**Client:** The target is a Bacillaceae acylphosphatase: MIVHIIFDGRVQGVGFRYSVMQKALEYGINGWVRNNDDGTVEMEGEGTEEQVKMFVESLRTWPNRFIKVTNKKITYLEVEKGYKKFSIVG

The starting antibody Fv is: VH: QVQLQESGPGLVKPSQTLSLTCSFSGFSLSNYGFQAGWIRQPSGKGLEWLAHIFGDDDAYYNPSLKSRLTISKDTSKNQVSLKITSVTAADTAVYFCARVNPNPEAHDSWGQGTLVTVSS VL: DIQMTQSTSSLSASVGDRVTITCRASQSILGFLNWYQQKPGKAVKLLIYWASSLESGVPSRFSGSGSGTDYTLTISSLQQEDFATYFCQQNANGGYTFGQGTKLEIK

The predicted pose of the binder on its target:
């Protein structure tokens, strides 16, 4: 299962991609995260249905005080891309 | 070209409030994604981050100093300011202002620094 | 909070030497690490961001590497103008922490 997410808010310049990677590692999610030119952050994560569900639930809270997520656009895809690690790609 | 210049009192007596101003040229504080902050360096010592301000005036502070610090900005004057209350000799340092580039998340433009001495 | 340690406070080297400066984080920072150069009377200069990306206008003899908790700044052939103090900085968790600095001196 693939989850694709676009995050809005104070999500660039605040260690947000690092926090997404930590959550991905905790739940066994492979994929990537990047800053977009429009100020949003985009990610794609791959795992089992249960791993993805737990990972997405974890995105409701953030320990870093600079982070403020105002919106998430979440799309699920029932495909496999074969990601082997989680990377910050931009 | 972005340039930052600190302005401060030079000498401050203990228990007084230290006020610092950072003037920006070549960059507007109204620009999208604006972030800036203050860093200090006591003589012969390392750099200590003090405060950070976002374009929406949201402010964050070094926890060990938070009760004494206030960062603010004046967009019409293109300035960022810092106040430190109840100063002691431990506040003697060179004070830097710096812009934070949100991508790559680094202090990419610094002022040359201004020395503030707290002396009785 | 994430502590940054530069275990070497000063380093002596000659022009033309290869120099390596180390920085260690108290927990993994996943490459959210910057390097700065400080010279007396000059503005602090950003050299490296994201552990290994060279800031515009910085000479290619500077490079950064590392992952997890261990990071290095390398100067491949030391020049006269490179004698300075070098600081690492983490930006991984909603604040900034600097290492204590490493002063690079003429041997």
């Amino acid at each position: 299962m693939i989850v694709h997410i676009i995050f809005d808010g104070r999500v660039q310049g605040v260690g947000f991609r690092y926090s997404v990677m930590q959550k991905a590692l905790e739940y066994g999610i492979n994929g990537w995260v990047r800053n977009n030119d429009d100020g949003t952050v985009e990610m794609e994560g791959e795992g089992t249905e249960e791993q993805v569900k737990m990972f997405v639930e974890s995105l409701r809270t953030w320990p870093n005080r600079f982070i403020k997520v105002t919106n998430k656009k979440i799309t699920y895809l029932e495909v496999e891309k074969g990601y082997k690690k989680f990377s910050i790609v931009g | 070209q972005v340039q930052l210049q600190e302005s401060g009192p030079g000498l401050v007596k203990p228990s007084q409030t230290l006020s610092l101003t950072c003037s920006f040229s070549g960059f507007s504080l109204s620009n999208y994604g604006f972030q800036a902050g203050w860093i200090r360096q006591p003589s012969g010592k390392g750099l200590e981050w003090l405060a950070h301000i976002f374009g929406d005036d949201d402010a964050y502070y070094n926890p060990s100093l938070k009760s004494r610090l206030t960062i603010s900005k004046d967009t019409s004057k293109n300035q960022v300011s810092l106040k430190i209350t109840s100063v002691t000799a431990a506040d003697t340092a060179v004070y830097f202002c710096a812009r934070v580039n949100p991508n790559p998340e680094a202090h990419d433009s610094w002022g040359q620094g201004t020395l503030v001495t707290v002396s009785s | 909070d994430i502590q940054m340690t530069q275990s070497t406070s000063s380093l002596s080297a000659s022009v033309g030497d290869r120099v390596t400066i180390t920085c260690r984080a108290s927990q993994s920072i996943l490459g959210f690490l910057n390097w700065y150069q400080q010279k007396p009377g000059k503005a602090v200069k950003l050299l490296i961001y994201w552990a290994s990306s060279l800031e515009s206008g910085v000479p290619s003899r500077f490079s950064g590497s590392g992952s997890g908790t261990d990071y290095t700044l390398t100067i491949s052939s030391l020049q006269q103008e490179d004698f300075a103090t070098y600081f690492c900085q983490q930006n991984a968790n909603g604040g900034y922490t600097f290492g204590q600095g490493t002063k690079l001196e003429i041997k």

**Consultant:** All the structures and binding effects we discuss are computed predictions, not laboratory measurements.

**Client:** Numbering each chain sequentially, the first variant changes VH phenylalanine 54 to asparagine and VH asparagine 101 to valine. Phe54 lies against target Arg10, Val14 and Phe66, while VH Asn101 has no steady contact. If the binder carried both, would binding get stronger?

**Consultant:** No, it is predicted to weaken greatly, and no reliable bound arrangement emerges. Losing the aromatic ring is a plausible cause, though this variant cannot separate the two substitutions.

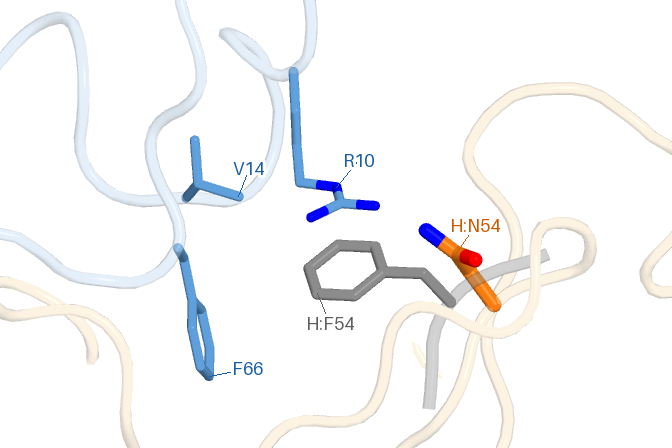
VH phenylalanine 54 to asparagine, with the old side chain gray, the new one orange, and target Arg10, Val14 and Phe66 blue. The close-ups each come from a single predicted structure, whose polar contacts are dashed; the description keeps to bonds found in a majority of the models.

**Client:** VL Ala92 touches target Tyr18. Will alanine 92 to phenylalanine let the binder engage more strongly?

**Consultant:** No, about as strongly, by prediction. The ring rests on target Pro63, and VL Phe32 gains contact with target Ser19, but VH Tyr61 loses its backbone hydrogen bond to target Arg65. These changes may cancel. The starting design remains our reference.

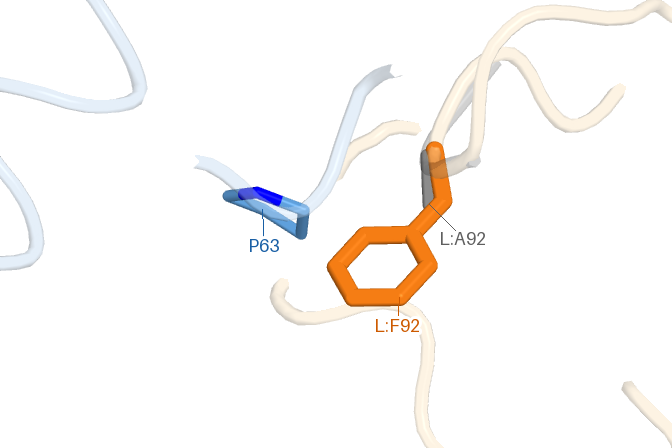
VL alanine 92 to phenylalanine, beside target Pro63.

**Client:** VL Gly95 grazes target Phe66. Is glycine 95 to tryptophan a gain-of-affinity substitution?

**Consultant:** No, predicted affinity falls sharply, leaving no dependable model of the complex. This part of CDR-L3 probably cannot accommodate so large a side chain.

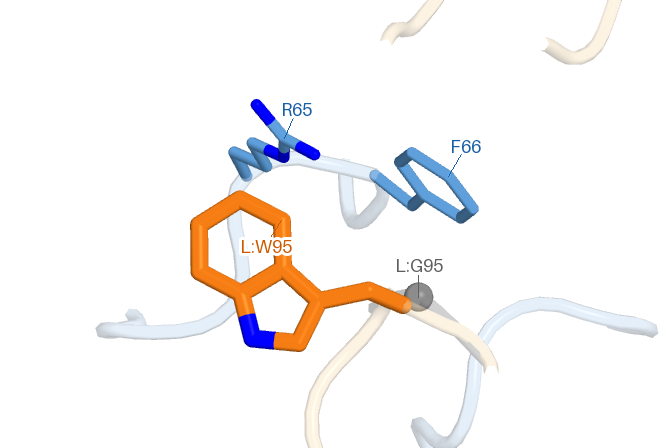
VL glycine 95 to tryptophan, with target Arg65 and Phe66.

**Client:** VL Gly94 lightly touches target Val14, Asn64, Arg65 and Phe66. Could you tell me whether glycine 94 to aspartate makes a weaker binder?

**Consultant:** Yes, a far weaker one is predicted, with no trustworthy placement on the target. Glycine likely permits a close approach that an added side chain obstructs.

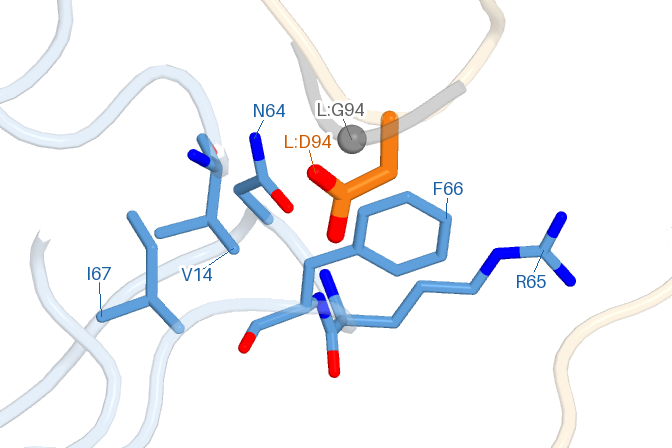
VL glycine 94 to aspartate, among target Val14, Asn64, Arg65, Phe66 and Ile67.

**Client:** VL Phe32 sits against target Tyr18 and Ile88. In the model, does phenylalanine 32 to aspartate tighten or loosen the complex?

**Consultant:** It loosens the modelled complex severely, and the new contacts are uncertain. A small, charged carboxylate is presumably a poor replacement for a ring covering aromatic and aliphatic surface.

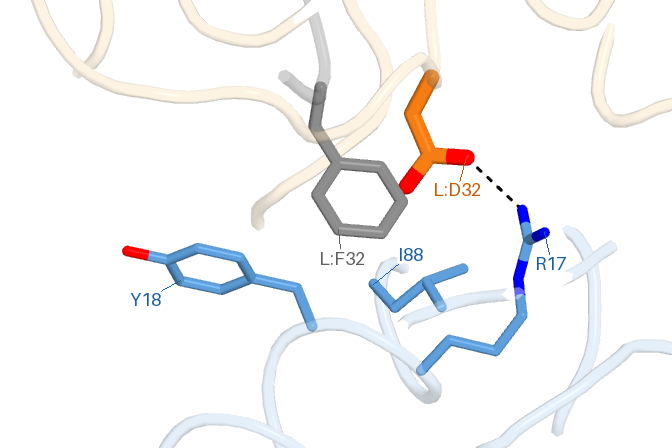
VL phenylalanine 32 to aspartate, with target Arg17, Tyr18 and Ile88.

**Client:** Back to VH Phe54, against target Arg10, Val14 and Phe66. If the binder carried only phenylalanine 54 to aspartate, would binding get stronger?

**Consultant:** No, it is expected to weaken greatly, with no convincing bound structure. Aspartate could in principle pair with the arginine, but both replacements at this position suggest that the ring's hydrophobic packing matters more.

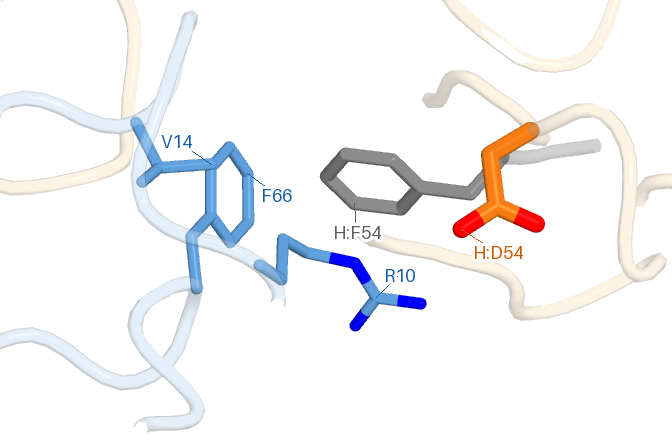
VH phenylalanine 54 to aspartate, with target Arg10, Val14 and Phe66.

**Client:** VH Glu105, in CDR-H3, touches target Gly13, hydrogen-bonds to the backbone of Gly13 and Val14, and forms a salt bridge with Arg17. Will glutamate 105 to aspartate let the binder engage more strongly?

**Consultant:** Yes, far more strongly in the prediction, and this becomes the reference. Asp105 keeps the salt bridge and the Gly13 contacts, and now touches target Gly15, bonding to its backbone instead of Val14's. VH Pro102 gains contact with target Gln12 and a backbone hydrogen bond to Arg17. VH Tyr60 settles against target Arg10, although VH His52 leaves target Phe66. The shorter side chain probably draws the two loops together while preserving the charge pair.

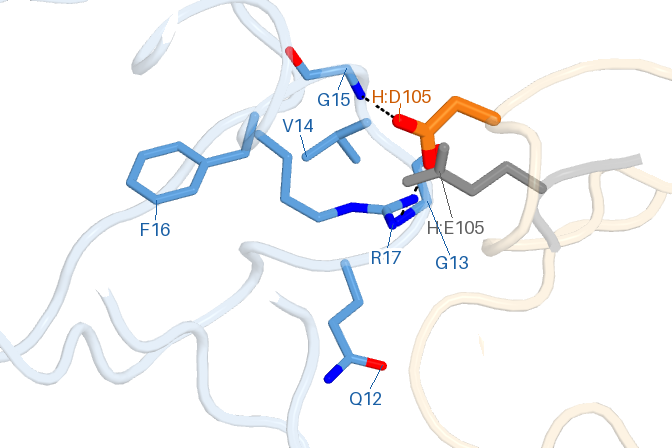
VH glutamate 105 to aspartate, beside the target stretch from Gln12 to Arg17.

**Client:** In this reference, VL Leu30 only brushes target Tyr18 and Gln22. Is leucine 30 to serine a gain-of-affinity substitution?

**Consultant:** Yes, predicted affinity improves, and serine is carried forward. It brushes the same residues, so the contacts do not explain the gain. A small polar group may suit a spot where leucine has little to cover.

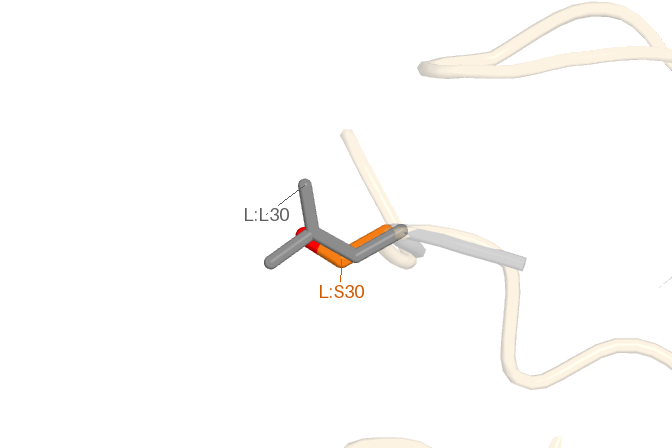
VL leucine 30 to serine, with no target residue close enough to be drawn.

**Client:** VL Ser30 skims target Tyr18 and Gln22, and VL Gly95 skims target Arg65 and Phe66. I wonder whether serine 30 to tyrosine with glycine 95 to tryptophan makes a weaker binder.

**Consultant:** Yes, a much weaker one, by prediction. Tyr30 still hardly reaches the target. Trp95 leans on target Arg65, but VL Gly94 loses its backbone hydrogen bond to that residue. Tryptophan is the likelier culprit, given its earlier effect alone; tyrosine's share is unknown.

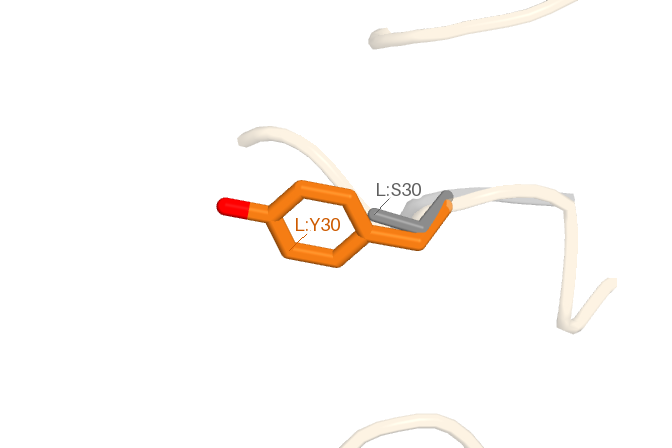
VL serine 30 to tyrosine, with no target residue near enough to be shown.

**Client:** VL Ala92 now grazes target Pro63 and Asn64. In the model, does alanine 92 to tyrosine tighten or loosen the complex?

**Consultant:** Neither; modelled binding is about the same, so alanine stays. Tyr92 rests on target Pro63, and VH Trp49 gains contact with target Phe66. As with phenylalanine, a ring against this proline seems to add little.

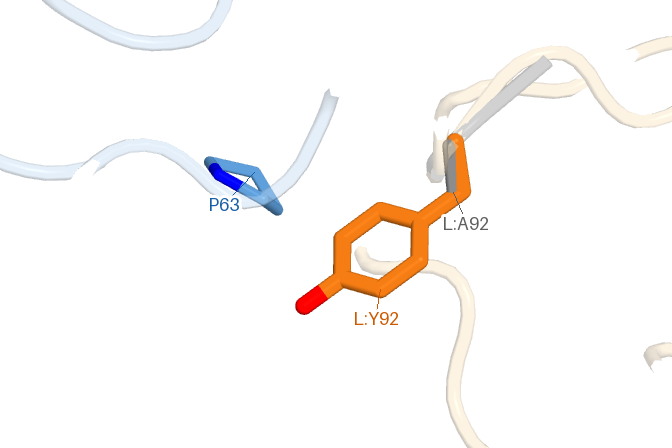
VL alanine 92 to tyrosine, beside target Pro63.

**Client:** The backbone of VL Gly94 now hydrogen-bonds to target Asn64 and Arg65. If the binder carried glycine 94 to threonine, would binding get stronger?

**Consultant:** No, predicted binding weakens greatly. Thr94 loses those bonds and only grazes Arg65. Elsewhere, VH Phe54 parts from target Phe66, VL Trp50 parts from target Arg17, and VH Tyr60 loses its hydrogen bond to target Arg10. Since charged and neutral replacements both fare badly, the loop probably needs glycine's small size or backbone freedom.

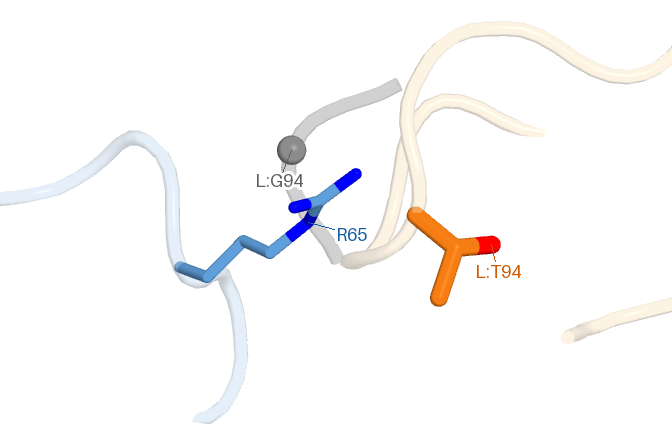
VL glycine 94 to threonine, beside target Arg65.

**Client:** VH Asp105 holds the target's Gly13 and Gly15 backbone and pairs with its Arg17. Will aspartate 105 to histidine let the binder engage more strongly?

**Consultant:** No, far less strongly in the model. His105 trades those interactions for packing against target Val14 and Phe66. Among other shifts, VH Tyr32 leaves target Asp38 and Gly39 to bond with Gln12, and VH Pro102 loses contact with that glutamine. The new contacts apparently cannot replace a carboxylate suited to both backbone amides and arginine.

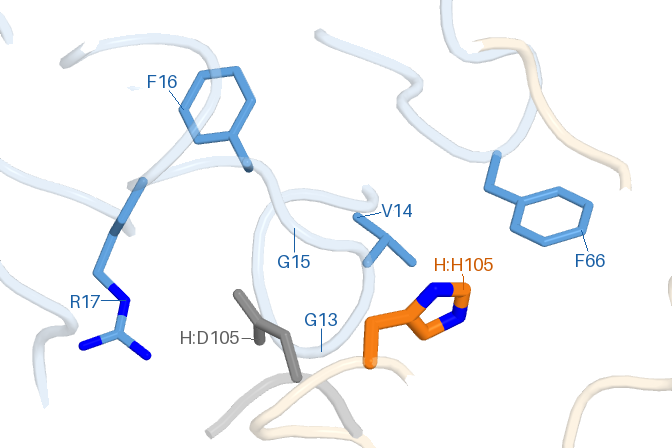
VH aspartate 105 to histidine, with target Gly13 through Arg17 and Phe66.

**Client:** VL Asn93 has only glancing contact with target Pro63, Asn64 and Arg65. Is asparagine 93 to glycine a gain-of-affinity substitution?

**Consultant:** No, it reduces predicted affinity. The same faint contacts persist and offer no explanation. Another glycine beside VL Gly94 and Gly95 may make the loop too flexible.

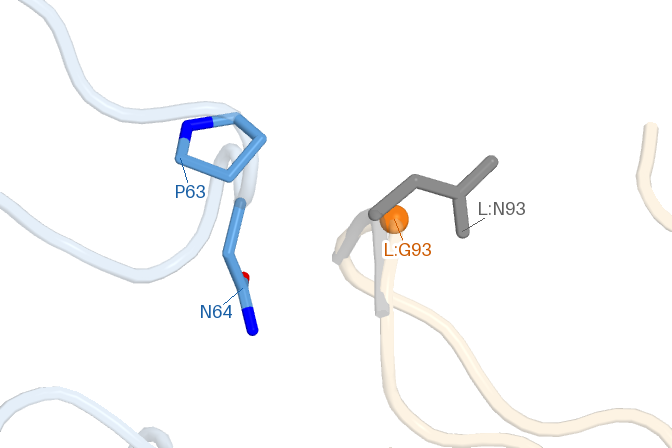
VL asparagine 93 to glycine, near target Pro63 and Asn64.

**Client:** In CDR-H1, VH Tyr32 lies against target Asp38 and Gly39, and VH Gly33 brushes target Gln12 and Gly13. Could you tell me whether tyrosine 32 to arginine with glycine 33 to valine makes a weaker binder?

**Consultant:** Not weaker; it is predicted to be stronger, and becomes the reference. Arg32 forms a salt bridge with target Asp8, hydrogen-bonds to the target backbone at Gly9 and Asp38, and touches Gly39. VH Val33 fits against target Gln12, and VH His52 regains target Phe66. Arginine plausibly suits the acid and backbone carbonyls while valine fills space, but neither can be credited alone.

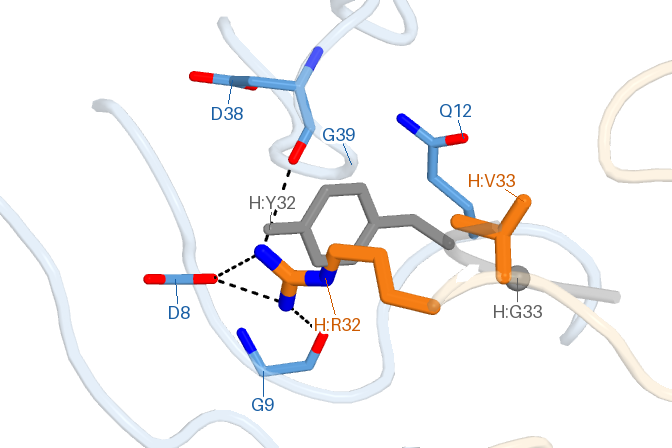
VH tyrosine 32 to arginine and glycine 33 to valine, with target Asp8, Gly9, Gln12, Asp38 and Gly39.

**Client:** VH Asp56 pairs with target Arg10, and VH Asp105 holds target Gly13, Gly15 and Arg17. In the model, does aspartate 56 to arginine with aspartate 105 to glutamine tighten or loosen the complex?

**Consultant:** It loosens the modelled complex drastically, leaving no reliable structure. Both substitutions remove an acid facing a target arginine, and Arg56 may add repulsion. Their separate costs are unknown.

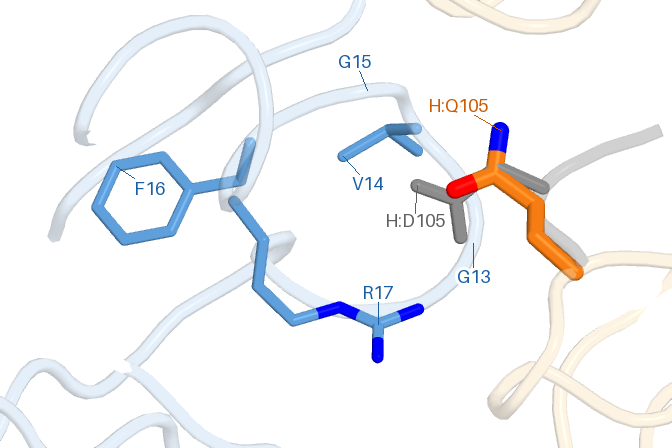
VH aspartate 105 to glutamine, beside target Gly13 through Arg17.

**Client:** VL Ser30 now makes a backbone hydrogen bond to target Gln22. If the binder carried serine 30 to threonine, would binding get stronger?

**Consultant:** No, predicted binding stays about the same, and serine remains. Threonine keeps the bond, as one might expect when the backbone makes it.

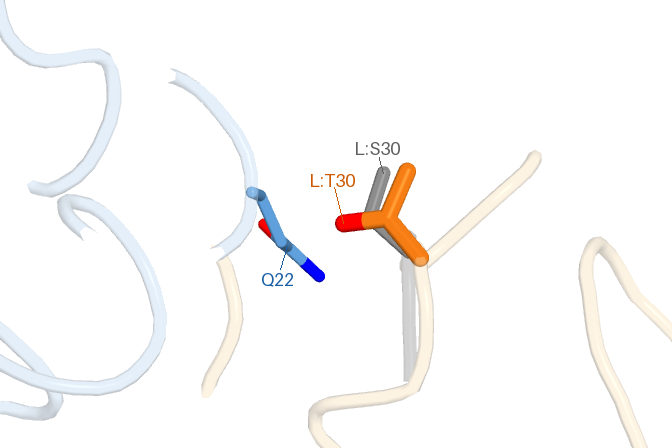
VL serine 30 to threonine, beside target Gln22.

**Client:** VH Asp58 touches target Arg10 and forms salt bridges with it and Lys68. Will aspartate 58 to asparagine let the binder engage more strongly?

**Consultant:** No, about as strongly in the prediction, so the reference stands. Asn58 loses both bridges and only grazes target Arg10, while VH Tyr60 gains packing against that arginine. That may compensate, or the bridges may be worth little once the cost of shedding water is paid.

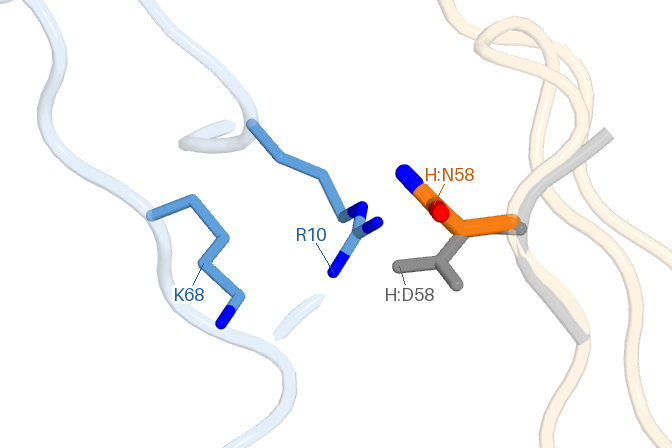
VH aspartate 58 to asparagine, with target Arg10 and Lys68.

**Client:** VH Val33 rests against target Gln12. Is valine 33 to isoleucine a gain-of-affinity substitution?

**Consultant:** No, predicted affinity is essentially unchanged, and valine stays. Ile33 touches the same glutamine, while VH Pro102 gains contact with target Gly13 and loses a backbone hydrogen bond to target Asn35. The extra carbon seems merely tolerated.

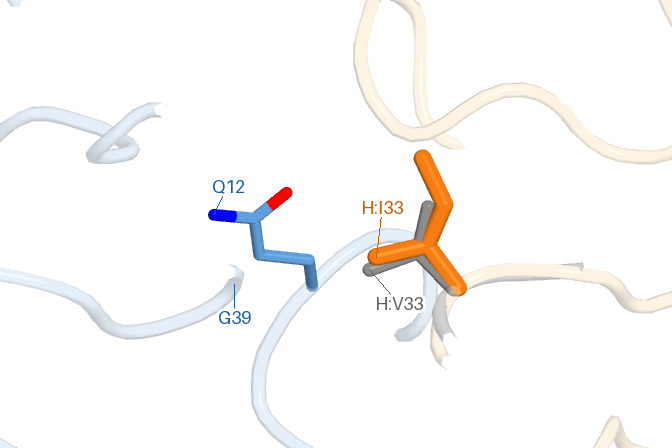
VH valine 33 to isoleucine, with target Gln12 and Gly39.

**Client:** Which design is best overall?

**Consultant:** The one combining VH tyrosine 32 to arginine, glycine 33 to valine and glutamate 105 to aspartate with VL leucine 30 to serine. Its predicted binding is far better than the start's, and its interface is modelled with confidence.

Its sequence is: VH: QVQLQESGPGLVKPSQTLSLTCSFSGFSLSNRVFQAGWIRQPSGKGLEWLAHIFGDDDAYYNPSLKSRLTISKDTSKNQVSLKITSVTAADTAVYFCARVNPNPDAHDSWGQGTLVTVSS VL: DIQMTQSTSSLSASVGDRVTITCRASQSISGFLNWYQQKPGKAVKLLIYWASSLESGVPSRFSGSGSGTDYTLTISSLQQEDFATYFCQQNANGGYTFGQGTKLEIK

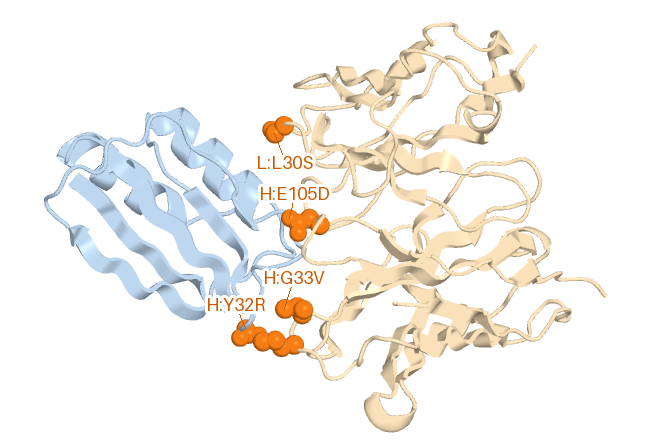
The whole final complex, with the target pale blue, the binder pale orange, and side chains that differ from the start as orange spheres.

**Client:** What does this target want from a binder?

**Consultant:** The predictions favor a short acid at VH 105, meeting the target's Gly13 and Gly15 backbone and its Arg17. They favor aromatic rings at VH 54, over target Arg10, Val14 and Phe66, and at VL 32, against the target helix around Tyr18. Glycines at VL 94 and 95 appear to let the binder backbone reach target Asn64 and Arg65. Arginine at VH 32, together with valine or isoleucine at VH 33, suits the target surface around Asp8 and Gln12, and serine or threonine suits VL 30.

They disfavor trading those rings for small polar groups, adding side chains at VL 94 or 95, putting glycine at VL 93, or removing the charge at VH 105. Keeping VH Asp56 opposite target Arg10 is prudent, though no variant isolates it. Rings at VL 92 and the charge at VH 58 make little predicted difference, so a close fit to the target backbone appears to matter more than simply adding contacts.